The target is a KOW domain-containing protein from Ostreidae: RKMMSSPLSKELRQKYNVRSMPIRKDDEVQVVRGHYKGQQVGKIVQVYRKKFVVYIERIQREKANGASVHVGIHPSKVVIVKLKIDKDRKRILDRKARSRQITDKGKHTEESVAMES

The starting antibody Fv, with heavy (H:) and light (L:) chains each numbered sequentially, is: VH: QVQLVQSGAEVKKPGASVKVSCKASGYTFTKFGMNWMRQAPGQGLEWMGWIYPAIILTKYADKFQGRVTFTLDTSISTAYMELSRLRSDDTAVYYCARQDIEQLGALVYWGQGTLVTVSS VL: DVVMTQSPLSLPVTLGQPASISCRSSQSLLLSDGNNFLHWYLQKPGQSPQLLIYKASKRFSGVPDRFSGSGSGTDFTLKISRVEAEDVGVYYCMQSLGGTRTFGQGTKLEIK

Predicted complex (target, then binder):
């Protein structure tokens, strides 16, 4: 089972003590690799799991009939700069942050984990 | 309205450094990349690189790699370009310019330019 | 590195006559998605550059319709249907593919 995850910005990694998150609609991202590198921050409008790409607002192409369609961007080419936060996301953030704390602290500090749930 | 206002003209000696500022207003500073260009007297435009405020992502043109540094102060919506080990052929007008999403990296808004003169 | 080559570099034109400027890229600026990463600027005497055309053919807001861009891939053209005195200046093409930017050498348009 493949998770469509993207790295967090330095600011977000420091804020949440998490390095990456599963990407989702309404997250804001910066394209950091590929042909669209250096475009402005854009909001995720769709996660297309079958093609393993995301669509980012205003990164588009025009069809022969003149209609605009989105260009697919692989999650590895973007960095999340703003997370859409809800209850489920907070639980994931807390779990990932706790896992990193355990790795950093050693055995005796792992008992402090029971205090945080 | 979007406005980019640059610091004033500077005169420097060879070997020194210069730091040009570009203060942005009229938009959300962290949403857009800032590009730096220069233009020597009577010469064409030369791209120096860009910085993206949201993640402090930089790209320097190969010619300037190792001599140029881009920085930001987001609290005052200001970008900085510092060029070190100045030579007389660094005499130029330096520009900042903002790109826009729908224009595929086109430089839409330009600062007024900052003349840097390098002479003994 | 992408090399951008403009021709001519000097373009004297009679008022009211058409003008045409060519820009050639050392590699294609057209992605498979249909976007061309090519833009045109005008720098009037004593001024900062201003955007005229983006995506090879789209006029920027406020640009007169006598300016038009065409071309794709490696060959691009800027045309002015009737040159006016205010069109004097240096015209640059610029590529923006892959996070780099490269200007052409510039074309100086003058009224003869």
């Amino acid at each position: 089972r493949k998770m469509m995850s993207s790295p967090l910005s330095k600011e977000l990694r420091q804020k949440y003590n998490v390095r990456s998150m599963p990407i989702r609609k309404d997250d804001e991202v910066q394209v950091v690799r590929g042909h669209y590198k250096g475009q402005q921050v854009g909001k995720i409008v769709q996660v297309y799991r079958k093609k393993f790409v995301v669509y980012i607002e205003r990164i588009q192409r025009e069809k022969a009939n003149g209609a605009s369609v989105h260009v697919g961007i692989h999650p590895s080419k973007v960095v999340i700069v703003k997370l859409k936060i809800d209850k489920d996301r907070k639980r994931i953030l807390d779990r990932k942050a706790r896992s990193r704390q355990i790795t950093d602290k050693g055995k005796h500090t792992e008992e402090s984990v029971a205090m945080e749930s | 309205q979007v406005q980019l206002v640059q610091s004033g003209a500077e005169v420097k000696k060879p070997g020194a450094s210069v730091k040009v500022s570009c203060k942005a207003s009229g938009y959300t500073f962290t949403k857009f990349g800032m590009n730096w260009m220069r233009q020597a007297p009577g010469q064409g435009l030369e791209w120096m690189g860009w910085i993206y405020p949201a993640i402090i992502l930089t790209k320097y043109a190969d010619k300037f790699q190792g001599r140029v540094t881009f920085t930001l102060d987001t609290s005052i919506s200001t970008a900085y370009m510092e060029l070190s080990r100045l030579r007389s052929d660094d005499t130029a007008v330096y520009y900042c310019a903002r790109q826009d999403i729908e224009q595929l990296g086109a430089l839409v808004y330009w600062g007024q330019g900052t003349l840097v003169t390098v002479s003994s | 590195d992408v090399v951008m080559t403009q021709s001519p570099l000097s373009l004297p034109v009679t008022l009211g006559q058409p003008a045409s400027i060519s820009c050639r890229s050392s590699q294609s600026l057209l992605l498979s998605d249909g976007n061309n990463f090519l833009h045109w600027y005008l720098q009037k005497p004593g001024q900062s550059p201003q955007l005229l055309i983006y995506k090879a053919s789209k006029r920027f807001s406020g640009v007169p319709d006598r300016f038009s861009g065409s071309g794709s891939g490696t060959d691009f053209t800027l045309k002015i249907s009737r040159v006016e005195a205010e069109d004097v200046g240096v015209y640059y093409c610029m590529q923006s593919l892959g996070g780099t930017r490269t200007f052409g050498q510039g074309t100086k348009l003058e009224i003869k």

All structures and binding outcomes here are predicted, not measured.

Trial 1 makes the replacement L:p.Leu31Ala in CDR-L1, where leucine lies against target His35 and Tyr36. The variant is predicted to bind better and becomes the working design. Alanine retains the His35 contact, and L:Phe37 now reaches that histidine too, perhaps because the smaller side chain leaves it room.

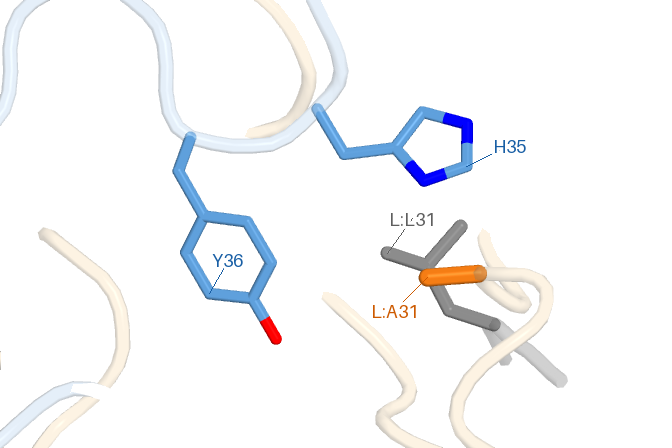
L:p.Leu31Ala is shown beside target His35 and Tyr36, with the old side chain gray, the new one orange and target residues blue. Here and below, any dashes link polar atoms that lie close in one sampled model; some don't hold up in repeat predictions, and the text doesn't count them.

Trial 2 combines H:p.Tyr52Leu in CDR-H2 with H:p.Ile101Arg in CDR-H3. Both old residues touch target Gln39 and Gln40; tyrosine also meets Gln30 and hydrogen-bonds to the Val41 backbone, while isoleucine reaches Ile59. Predicted binding is far worse, and the pair is dropped. No reliable binding arrangement emerges, so contacts cannot explain the loss.

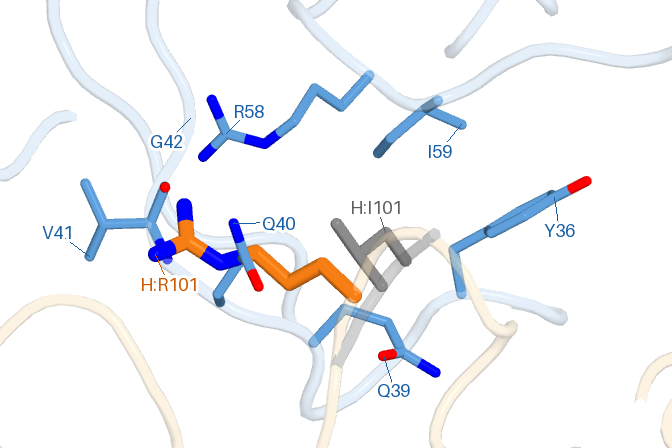
H:p.Ile101Arg is overlaid on the earlier design's pose, near target Gln39, Gln40 and Arg58.

Trial 3 applies H:p.Tyr52Leu and H:p.Ile101Arg together with H:p.Leu57Glu, which replaces a CDR-H2 leucine touching target Glu116. By the model, this variant is far more likely to bind, and all three replacements enter the working design. H:Leu52 contacts target Gln30 and Gly38, while H:Arg101 hydrogen-bonds to the backbone of target Val41 and Glu57. Only H:Glu57 separates this variant from trial 2, yet it merely grazes target Val32 and Lys37. Its negative charge may suit this basic target and offset the added arginine.

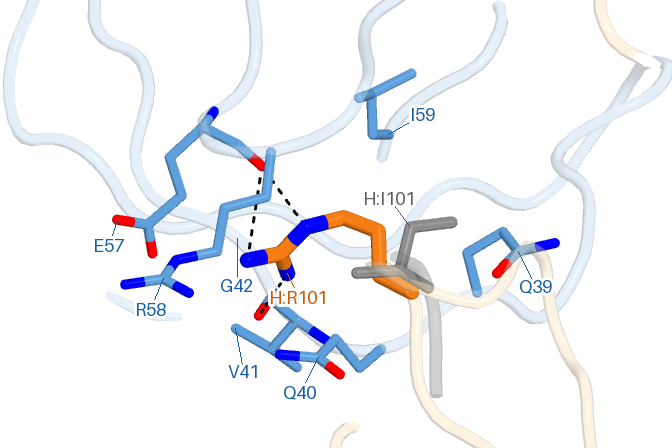
H:p.Ile101Arg appears with target Gln40, Val41, Glu57 and Arg58.

Trial 4 tests H:p.Lys31Gln, H:p.Arg101His and L:p.Phe37Tyr. The lysine contacts target Val41, the arginine spans the Gln40 and Arg58 segments, and the phenylalanine meets His35 and Tyr36. The set is predicted to bind far worse. Glutamine preserves the Val41 contacts, but histidine rearranges the hydrogen bonds, L:Tyr37 makes little contact, and L:Asn35 loses its bond to target Tyr36. A looser hold on that loop may contribute.

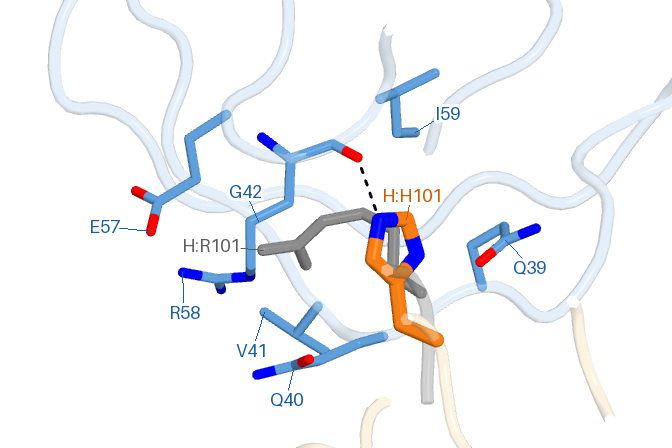
H:p.Arg101His is drawn with target Gln39, Gln40, Arg58 and Ile59.

Trial 5 introduces H:p.Phe32Asn, H:p.Trp50Gln and H:p.Arg101Trp, at positions touching target Gln40, Lys37 and the Gln40/Arg58 region, respectively. The model rates binding less likely. Asparagine still meets Gln40, H:Gln50 has no stable partner, and H:Trp101 lies toward target Tyr36 and Gly38. Removing two aromatic surfaces plausibly costs packing.

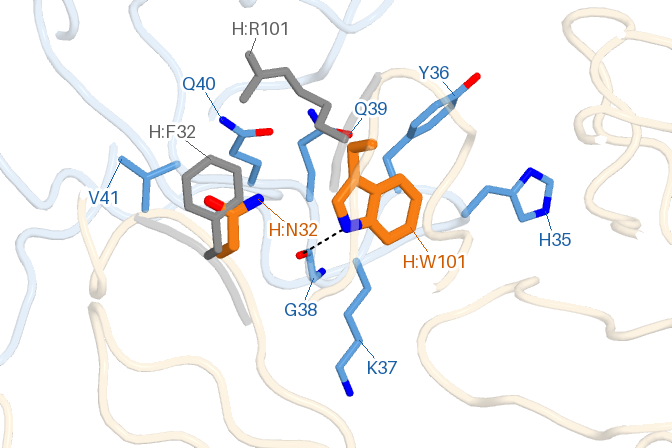
H:p.Arg101Trp and H:p.Phe32Asn are shown along target His35 through Val41.

Trial 6 makes H:p.Gln99His in CDR-H3, where glutamine hydrogen-bonds to the target Gly38 backbone. Predicted binding is essentially unchanged, and glutamine stays. Histidine forms the same bond, suggesting that either polar side chain can serve.

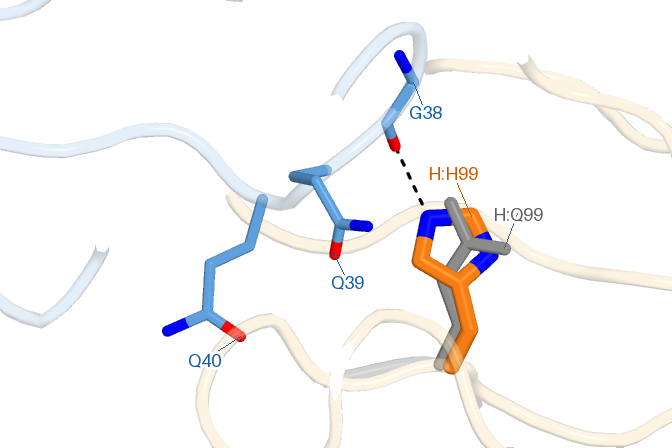
H:p.Gln99His appears beside target Gly38, Gln39 and Gln40.

Trial 7 combines H:p.Gln99Ser, H:p.Leu104Asn and L:p.Phe37Val. The glutamine bonds to target Gly38, the leucine brushes Tyr36 and Gln39, and the phenylalanine rests against His35 and Tyr36. Binding is far less likely, by the model, which cannot place the antibody with confidence. The replacements may remove too much support around the target loop, but their effects cannot be separated.

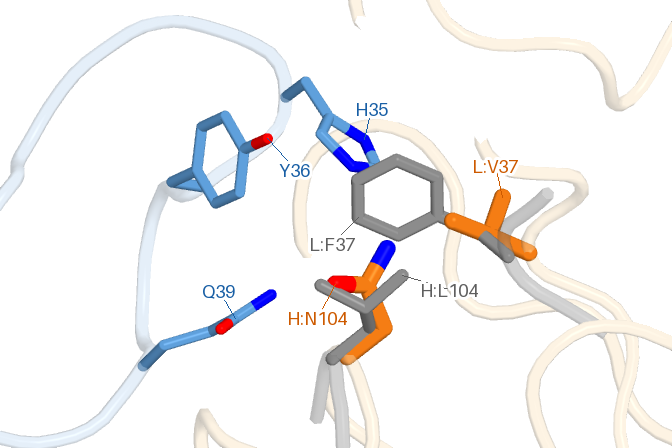
L:p.Phe37Val and H:p.Leu104Asn are drawn with target His35, Tyr36 and Gln39.

Trial 8 tests H:p.Arg101Trp alone, replacing the arginine that bonds to the backbone of target Val41 and Glu57. The variant is predicted to bind about as well, and arginine is retained. Tryptophan lies against target Gln39 and Gln40 without those bonds, so they appear dispensable. The loss in trial 5 therefore probably involves H:p.Phe32Asn, H:p.Trp50Gln or both.

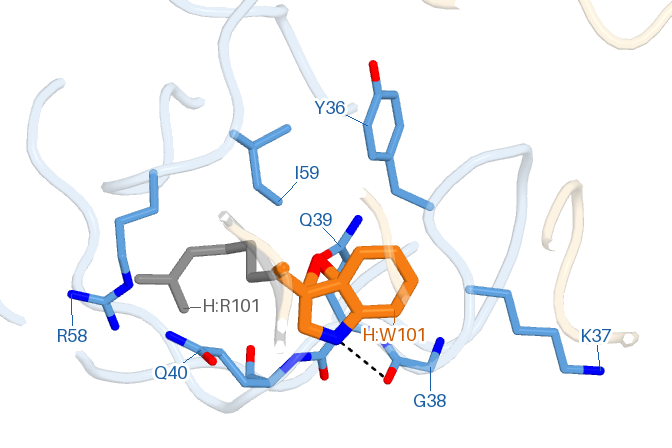
H:p.Arg101Trp is shown near target Gln39, Gln40 and Arg58.

Trial 9 makes H:p.Asp100Thr, H:p.Leu104Lys and L:p.Lys55Arg. Each old residue only skims the target: aspartate at Gln39 and Gln40, leucine at Tyr36 and Gln39, and lysine at Gln60. The combination is predicted to bind worse. H:Lys104 gains a bond to the target Gln60 backbone, but H:Gly105 loses its bond to Gln39. Extra positive charge may be unfavorable against this basic protein.

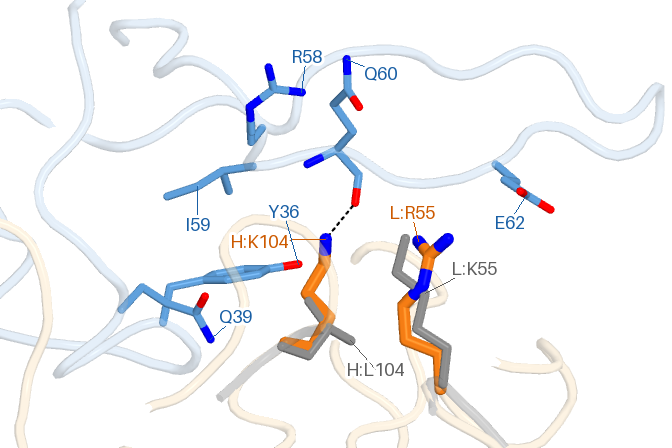
H:p.Leu104Lys and L:p.Lys55Arg appear with target Tyr36, Gln60 and Glu62.

Trial 10 pairs H:p.Gln99Asp with L:p.Asp33Tyr. The glutamine bonds to target Gly38, while the CDR-L1 aspartate bonds to Tyr36 and touches Val71. By the model, the variant is less likely to bind. Both hydrogen bonds disappear, and the contacts of L:Tyr33 with target Arg61, Val71 and the Gly72 backbone apparently do not compensate.

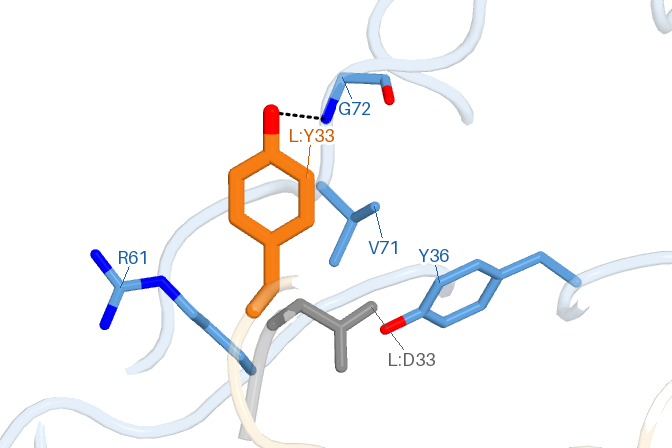
L:p.Asp33Tyr is drawn with target Tyr36, Arg61, Val71 and Gly72.

Trial 11 introduces H:p.Ile55Tyr in CDR-H2, where isoleucine rests on target Gln30. Predicted binding worsens. Tyrosine keeps Gln30 and reaches Val81, but H:Lys31 loses both its packing and its backbone bond with target Val41. The larger ring seems to shift the antibody away from that contact.

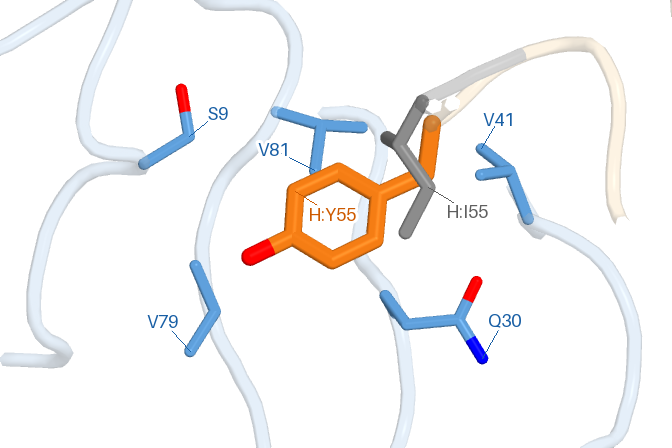
H:p.Ile55Tyr is shown near target Gln30, Val41 and Val81, with the old binder overlaid on the new pose.

Trial 12 combines H:p.Lys31Leu, H:p.Leu52Asn and L:p.Leu97His. The lysine touches target Val41, the CDR-H2 leucine Gln30 and Gly38, and the CDR-L3 leucine His35. The model finds binding less likely. The Val41 contacts persist, and new hydrogen bonds include those to Gln30 and His35, but H:Gln99 and H:Gly105 lose theirs to target Gly38 and Gln39. The polar replacements may reseat this loop less favorably.

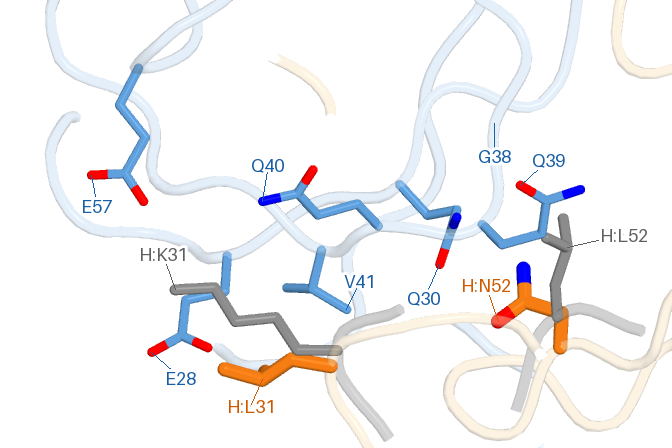
H:p.Lys31Leu and H:p.Leu52Asn appear with target Glu28, Gln30, Gln39 and Val41.

Trial 13 makes H:p.Met34Ile and H:p.Asp100Gly. The CDR-H1 methionine has no consistent target contact, and the CDR-H3 aspartate grazes target Gln39 and Gln40. The variant is predicted to bind better, and both replacements join the working design. Neither new residue makes substantial contact, although H:Gln99 now lies against target Gln39. The contacts explain little; altered internal packing or glycine's backbone freedom may help the loops settle.

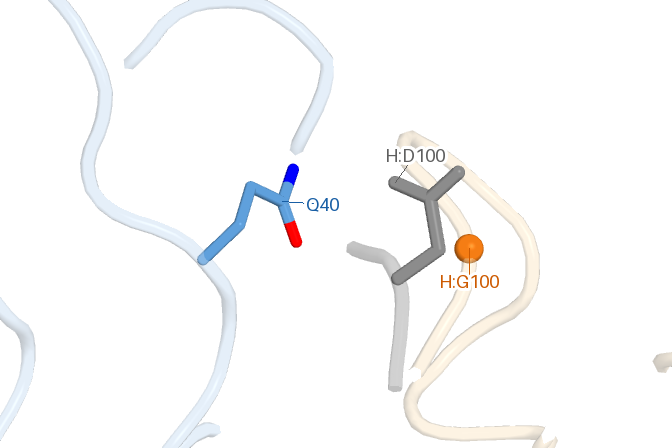
H:p.Asp100Gly is drawn beside target Gln40.

Trial 14 tests H:p.Glu102Ile and H:p.Leu104Val in CDR-H3, where glutamate forms a salt bridge with target Arg58 and leucine contacts Tyr36. Predicted binding is far worse. Isoleucine touches target Gln40, Arg58 and Ile59 but cannot pair with a charge, and the shorter valine no longer reaches Tyr36. Either loss could matter, as could the broken bond between H:Gln99 and target Gly38.

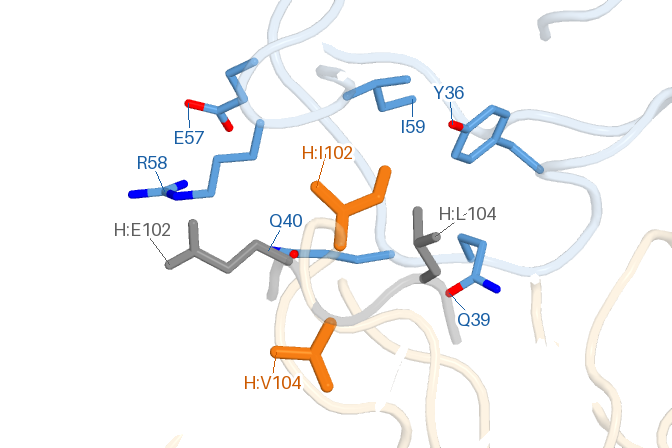
H:p.Glu102Ile and H:p.Leu104Val are shown with target Tyr36, Gln40 and Arg58.

Trial 15 makes H:p.Lys31Leu alone, replacing a CDR-H1 lysine that now forms a salt bridge with target Glu28 and contacts Val41. The modelled likelihood of binding hardly moves, and lysine stays. Leucine gives up the salt bridge but keeps the packing and backbone bond with Val41, which suggests that the charge contributes little here.

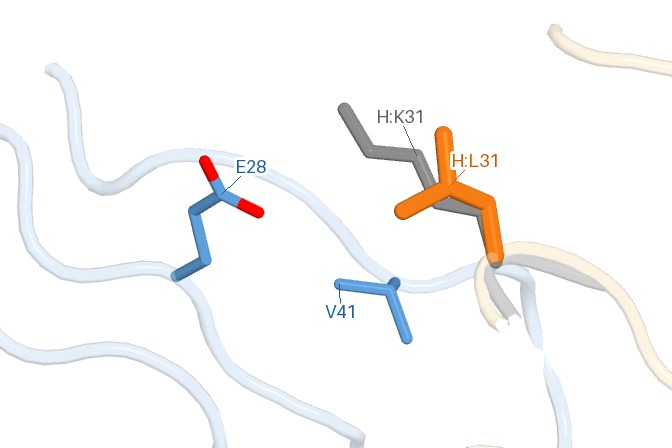
H:p.Lys31Leu appears with target Glu28 and Val41.

Trial 16 pairs L:p.Asn35Val with L:p.Leu97Val. The CDR-L1 asparagine bonds to target Tyr36 and the Gln60 backbone and touches Arg61, while the leucine contacts His35. The variant is predicted to bind worse. L:Val35 keeps only the Arg61 contact, and L:Val97 scarcely reaches His35. Lost hydrogen bonds and reduced packing are both plausible causes.

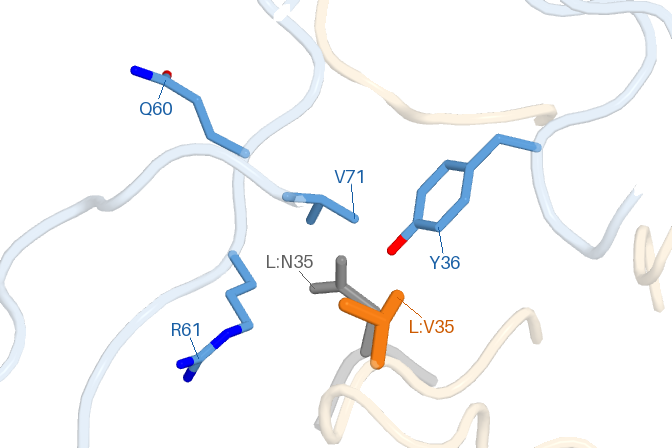
L:p.Asn35Val is drawn with target Tyr36, Gln60, Arg61 and Val71.

The best design overall is the working design from trial 13, which is predicted to bind far better than the start and has a confidently modelled interface. It carries L:p.Leu31Ala, H:p.Met34Ile, H:p.Tyr52Leu, H:p.Leu57Glu, H:p.Asp100Gly and H:p.Ile101Arg.

Its sequence is: VH: QVQLVQSGAEVKKPGASVKVSCKASGYTFTKFGINWMRQAPGQGLEWMGWILPAIIETKYADKFQGRVTFTLDTSISTAYMELSRLRSDDTAVYYCARQGREQLGALVYWGQGTLVTVSS VL: DVVMTQSPLSLPVTLGQPASISCRSSQSLLASDGNNFLHWYLQKPGQSPQLLIYKASKRFSGVPDRFSGSGSGTDFTLKISRVEAEDVGVYYCMQSLGGTRTFGQGTKLEIK

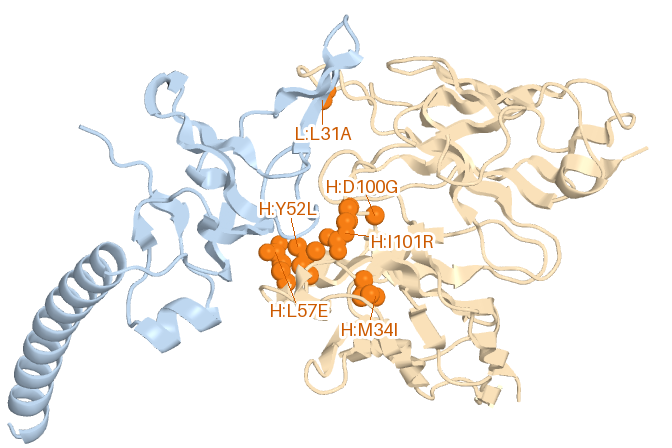
The final complex is shown with the target pale blue, the binder pale orange and side chains that differ from the start as orange spheres.

The predictions favor a binder that surrounds the target loop from His35 to Val41, although much of the evidence comes from combined replacements. Target His35 and Tyr36 suit hydrophobic packing from L:Phe37, L:Leu97 and H:Leu104, with a small neighbor at L:Ala31 and short hydrogen-bonding partners for Tyr36 at L:Asp33 and L:Asn35. Further along, the model prefers aromatic H:Trp50 and H:Phe32 against target Lys37 and Gln40, a glutamine or histidine at H:99 for the Gly38 backbone, and backbone pairing between H:31 and Val41. Acidic residues are favored at H:102, opposite target Arg58, and at H:57, at least alongside H:Leu52 and H:Arg101. Leucine is tolerated at H:31 and tryptophan at H:101. The predictions argue against a bulky ring at H:55, against stripping packing or polar partners from target His35 and Tyr36, and against gaining new contacts at the expense of the backbone bonds to target Gly38 and Val41.